Substitutions in a nanobody designed against Baculoviral IAP repeat-containing protein 5

The target was isoform 2 of Baculoviral IAP repeat-containing protein 5.

Target sequence: MGAPALPQIWQLYLKNYRIATFKNWPFLEDCACTPERMAEAGFIHCPTENEPDLAQCFFCFKELEGWEPDDNPIEEHRKHSPGCAFLTVKKQMEELTVSEFLKLDRQRAKNKIVCMIENKD

Starting nanobody, numbered sequentially rather than by an antibody scheme: EVQLVESGGGVVQPGGSLRLSCAASGFTLSEYDMYWYRQAAGIERELIASIYFDGETDYADSVKGRFTISRDNSENTMYLQMNSLRAEDTGLYYCVKLDVRERPGFTHDYIVHWGQGTLVTVSS

All structures and changes in binding were computed predictions, not laboratory measurements.

(1) The binder's Asp58 was changed to Gln; predicted target binding diminished. In CDR2, the aspartate had formed a salt bridge with target Lys110, whereas the neutral amide offered only a hydrogen bond. Binder Phe106 also lost its packing against target Thr21. The missing charge was the likely cost, and the starting design remained the baseline.

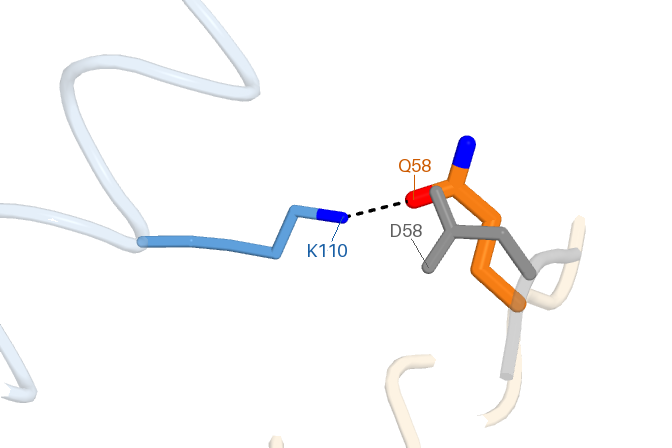
Asp58 to Gln beside target Lys110, with the old side chain gray, the new one orange and the target residue blue. Throughout, dashed lines are the polar contacts of just the one model drawn; the text counts only contacts that most of the models share.

(2) For the Tyr52 to Gln variant, the predicted strength of binding shrank sharply. The CDR2 tyrosine had rested against target Arg106, while the glutamine could not be placed reliably. An aromatic ring offers arginine a broad, flat surface, which a flexible amide presumably could not replace. Tyrosine stayed.

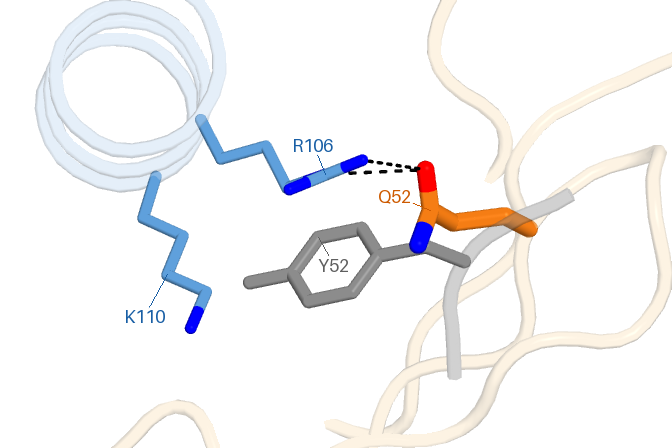
Tyr52 to Gln, with target Arg106 and Lys110.

(3) Tyr110 to Met, in CDR3, brought essentially no predicted change from the baseline. Tyrosine had packed against target Ile9, Lys112 and Met116 and hydrogen-bonded to Arg108. Methionine lay against Arg108, Ala109 and Lys112, while binder Tyr35 lost contact with target Lys110. One set of contacts apparently made up for the other, and the substitution was not kept.

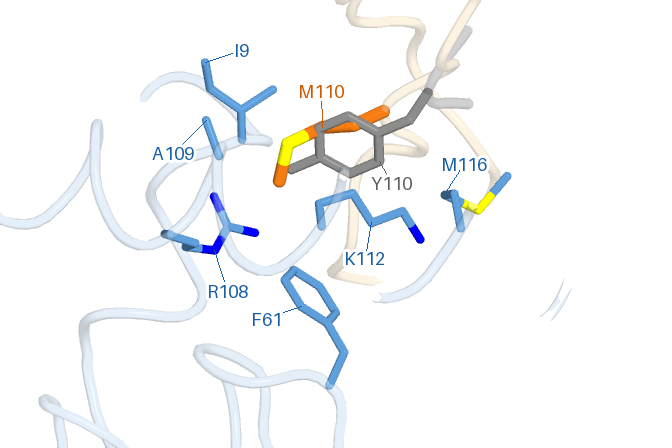
Tyr110 to Met among target Ile9, Phe61, Arg108, Ala109, Lys112 and Met116.

(4) Tyr52 was changed to Asp; modelled binding was greatly diminished. The ring's contact with target Arg106 gave way to an uncertain arrangement. Although a carboxylate can pair with arginine, binder Asp54 and Glu56 already did so in the baseline, and another acid probably offered little in exchange for the ring.

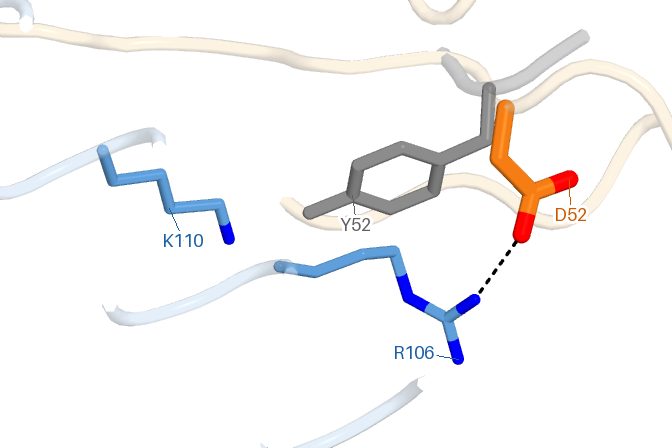
Tyr52 to Asp near target Arg106 and Lys110.

(5) For the Tyr35 to Val variant, computed binding strength fell steeply. This CDR1 tyrosine had leaned on Lys110 and Ile113, about a turn apart on a target helix. No dependable geometry emerged for valine, whose short, branched side chain may have been unable to reach them. The baseline stood.

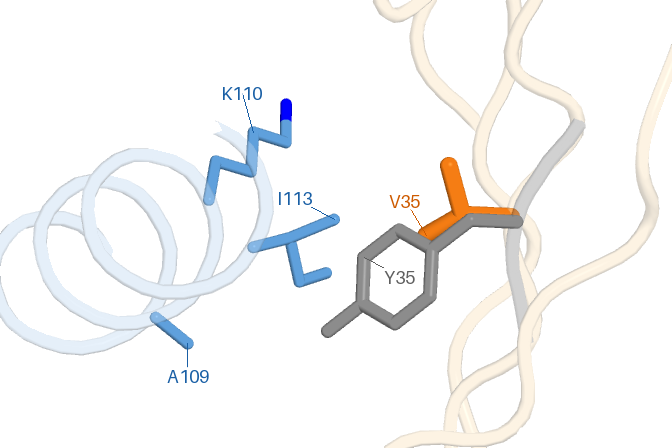
Tyr35 to Val, with target Ala109, Lys110 and Ile113.

(6) Tyr52 to Glu gave a large predicted regression from the baseline. Tyrosine's packing on target Arg106 had no clear counterpart, since the glutamate's position was unresolved. The longer acid fared poorly as aspartate had, suggesting that extra reach did not make charge a substitute for aromatic surface.

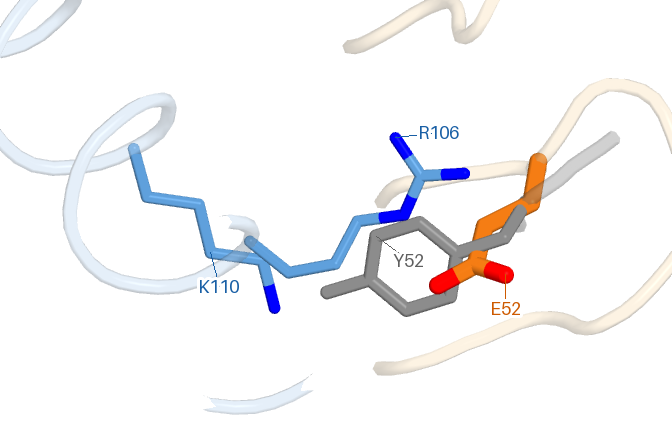
Tyr52 to Glu beside target Arg106 and Lys110.

(7) The binder's Val112 was changed to Ile; predicted binding was enhanced. Both side chains packed against target Met116 from CDR3. Binder Leu98 gained contact with target Lys112, but Leu47 lost target Ile113, and hydrogen bonds from the Gly105 backbone to target Gln8 and from Tyr110 to target Arg108 disappeared. These exchanges did not clearly explain the gain, though the extra carbon may have improved the nonpolar fit. Ile112 entered the baseline.

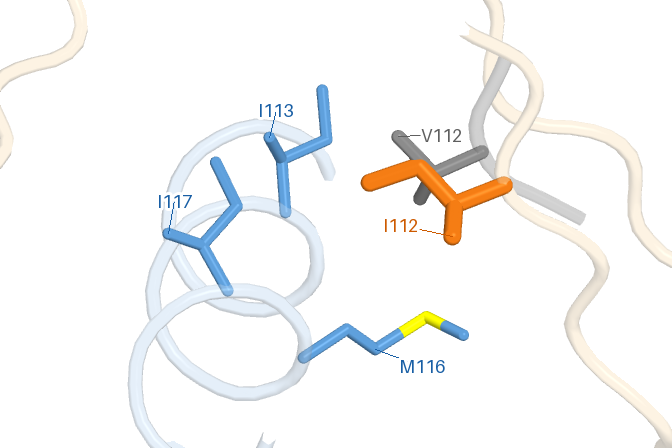
Val112 to Ile, with target Ile113, Met116 and Ile117.

(8) For the Asp58 to Arg variant, the expected strength of binding dropped markedly. Aspartate had paired with target Lys110, and arginine could not be positioned with confidence. Repulsion between positive charges was a plausible cause, consistent with the milder penalty for neutral glutamine. Asp58 was retained.

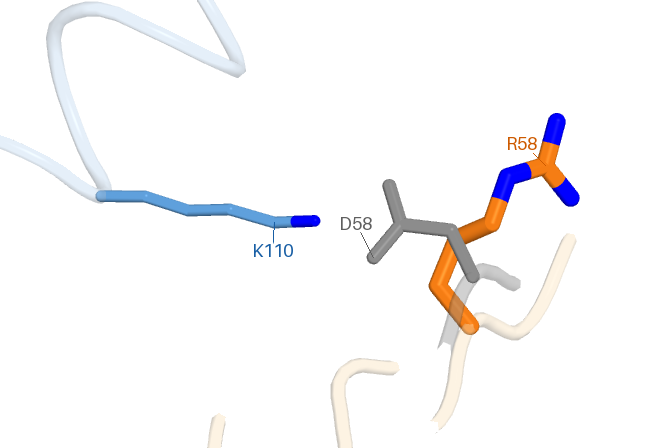
Asp58 to Arg beside target Lys110.

(9) Gly105 to Tyr, in CDR3, left predicted binding about level with the baseline. Glycine had only grazed target Gln8, and the ring merely brushed Gln8 and Lys23. Hydrogen bonds formed from the binder's Phe106 backbone to Gln8 and from Tyr110 to target Arg108, while binder Leu98 and Val100 lost their packing on target Ala109 and Ile9, respectively. Glycine stayed.

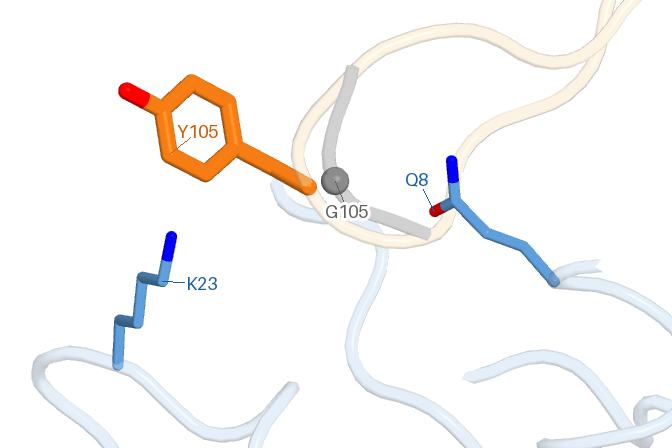
Gly105 to Tyr, with target Gln8 and Lys23.

(10) Gly105 was changed to Pro; modelled binding was roughly preserved. Like glycine, proline scarcely met target Gln8. Binder Pro104 settled against Gln8 and Tyr110 regained its hydrogen bond to target Arg108, but Leu98 lost target Ala109, and both Val100 and Tyr110 lost target Ile9. The loop seemed to tolerate a stiffer residue without profiting, and proline was not adopted.

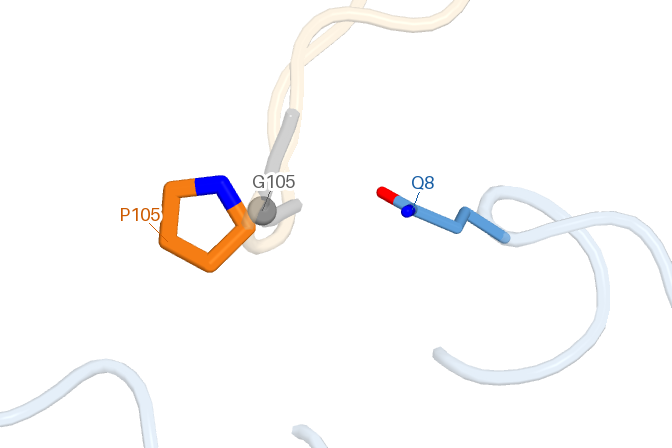
Gly105 to Pro near target Gln8.

(11) For the Tyr52 to Trp variant, predicted binding persisted at about the same strength. In the current baseline, tyrosine packed against target Arg106 and hydrogen-bonded to Lys110. Tryptophan packed against both, while binder Leu98 lost target Ala109. The aromatic face therefore appeared to matter more than the hydroxyl, though the larger ring did not displace tyrosine from the baseline.

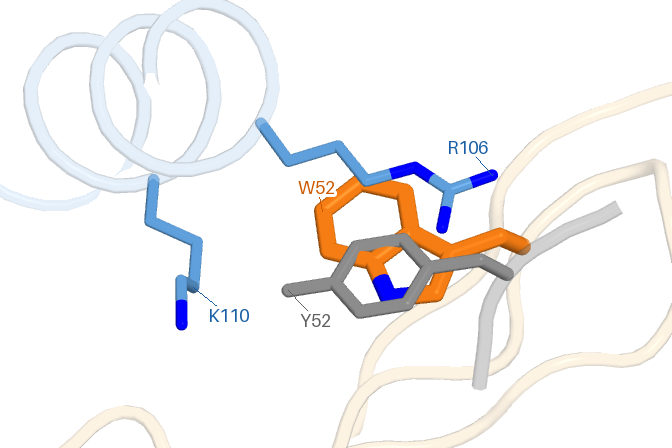
Tyr52 to Trp, with target Arg106 and Lys110.

(12) Gly105 to Ser produced no appreciable change in computed binding. Serine kept only glycine's glancing contact with target Gln8, and binder Tyr110 recovered its hydrogen bond to target Arg108. That bond had returned with every substitution at this position without a net benefit, so it was probably a minor contributor. Glycine again remained.

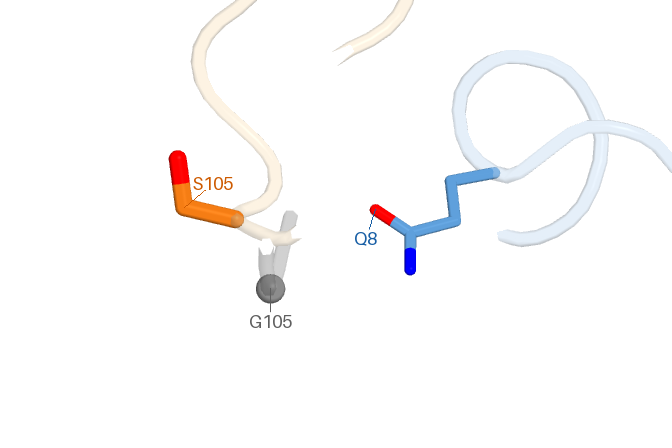
Gly105 to Ser beside target Gln8.

(13) Tyr52 was changed to Arg; predicted binding was severely diminished. Where tyrosine had engaged target Arg106 and Lys110, no trustworthy placement was found for arginine. Removing the ring and adding positive charge near those basic residues could both have contributed, and the substitution was discarded.

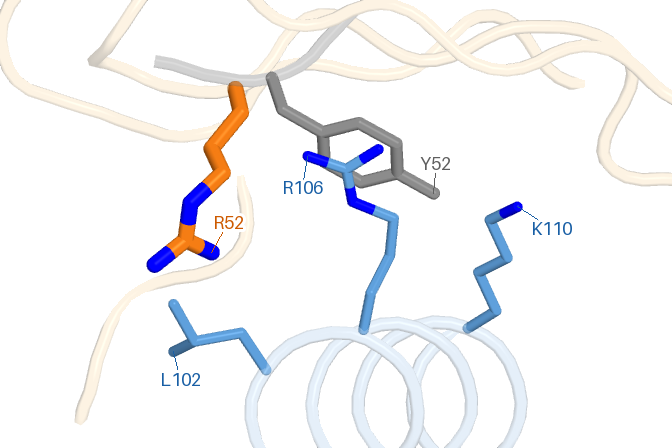
Tyr52 to Arg, with target Leu102, Arg106 and Lys110.

(14) For the Ile112 to Leu variant, modelled binding strength held about steady. Leucine extended the contact from target Met116 to Ile113 and Ile117 as well. Binder Phe106 gained packing on target Gln8 and Gln11 and a backbone hydrogen bond to Gln8, but lost Thr21. Binder Leu98 and Val100 also parted from target Ala109 and Ile9. Gains and losses may have cancelled, and Ile112 stayed.

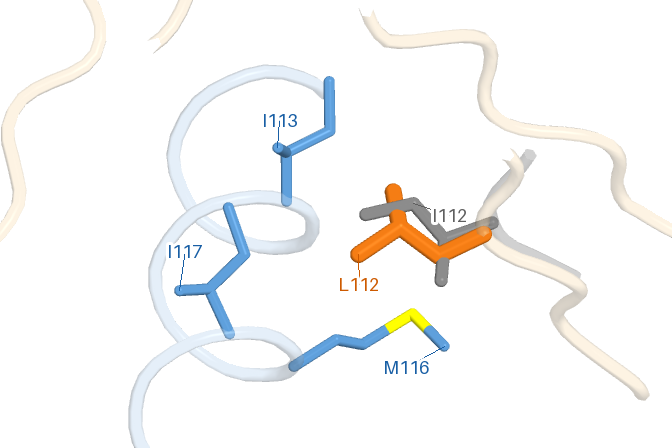
Ile112 to Leu among target Ile113, Met116 and Ile117.

(15) Asp33 to Asn, in CDR1, gave a predicted improvement on the baseline. Aspartate had made no consistent target contact, and asparagine only skimmed target Ala109. Binder Glu56 gained packing on target Arg106, as did Phe106 on target Gln8 and Gln11. Meanwhile, binder Leu98 and Trp114 lost target Ala109 and Lys120, and His108 lost its hydrogen bond to the target's Ile9 backbone. The contacts offered no clear explanation, although a neutral amide may have been cheaper than a carboxylate to shield from water. Asn33 was carried forward.

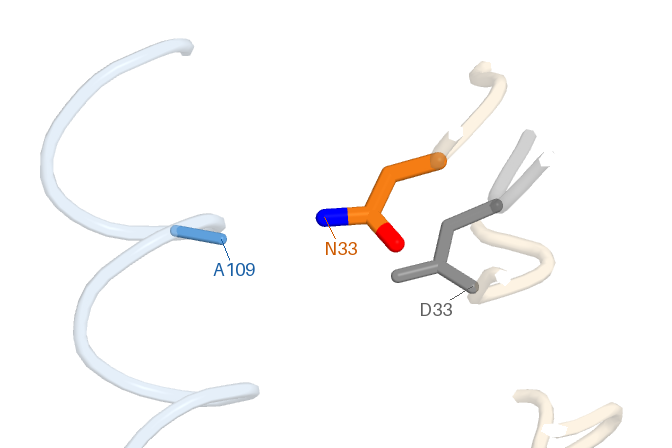
Asp33 to Asn near target Ala109.

(16) His108 in CDR3 was changed to Phe; predicted binding was enhanced. Histidine had packed against target Gln8 and Ile9 and hydrogen-bonded to Gln8. Phenylalanine gave up that bond, kept the packing and reached Leu12. New hydrogen bonds joined binder Glu102 to the Ile9 backbone and the binder's Phe106 backbone to Gln8, while Val100 lost Ile9. The nonpolar ring probably better suited the helical patch formed by Ile9 and Leu12, and it was kept.

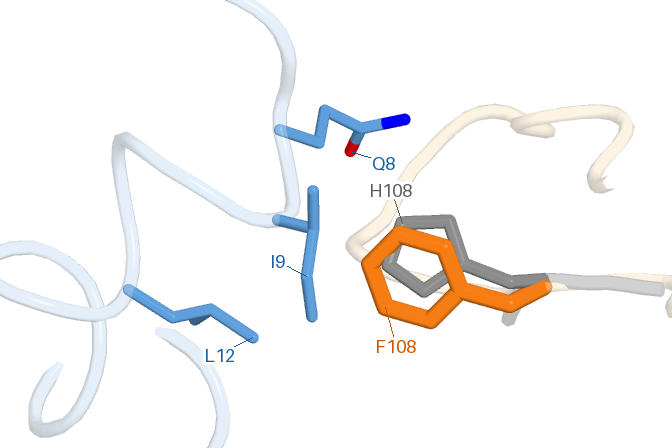
His108 to Phe, with target Gln8, Ile9 and Leu12.

The best design combined Asp33 to Asn, His108 to Phe and Val112 to Ile. Its interface was modelled with confidence, and its predicted binding was far better than that of the starting nanobody.

Final sequence: EVQLVESGGGVVQPGGSLRLSCAASGFTLSEYNMYWYRQAAGIERELIASIYFDGETDYADSVKGRFTISRDNSENTMYLQMNSLRAEDTGLYYCVKLDVRERPGFTFDYIIHWGQGTLVTVSS

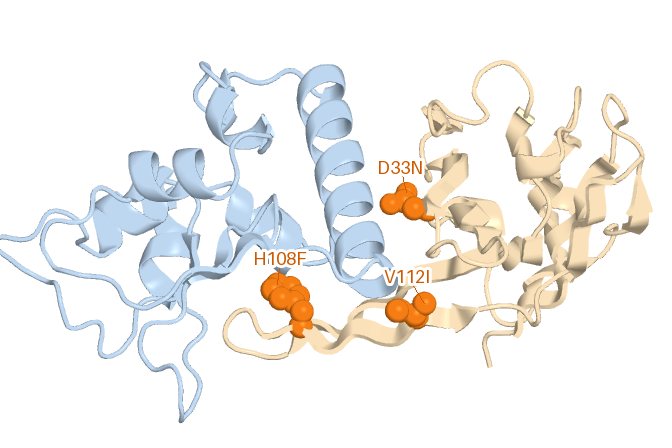
The whole final complex, with the target pale blue, the binder pale orange and the side chains that differ from the start as orange spheres.

Against this target, the predictions favored acidic and aromatic side chains opposite the basic patch of Arg106 and Lys110. Binder Asp54 and Asp58 supplied the final salt bridges, and position 52 did best with Tyr or Trp. Farther along that helix, target Ile113, Met116 and Ile117 were best met by substantial hydrophobic surface: Tyr at binder position 35 and Ile or Leu at 112. Binder Tyr37, Leu98 and Trp114 also packed there but were never varied, and position 110 accepted Tyr or Met.

At the target's Gln8, Ile9 and Leu12, the predictions preferred Phe to His at binder position 108, alongside the untested Phe106. They also preferred neutral Asn to Asp at 33, while the substitutions at 105 made little difference. The changes they argued against were neutralizing or reversing the charge at 58, replacing the ring at 52 with an amide or a charged group, and shortening Tyr35 to Val.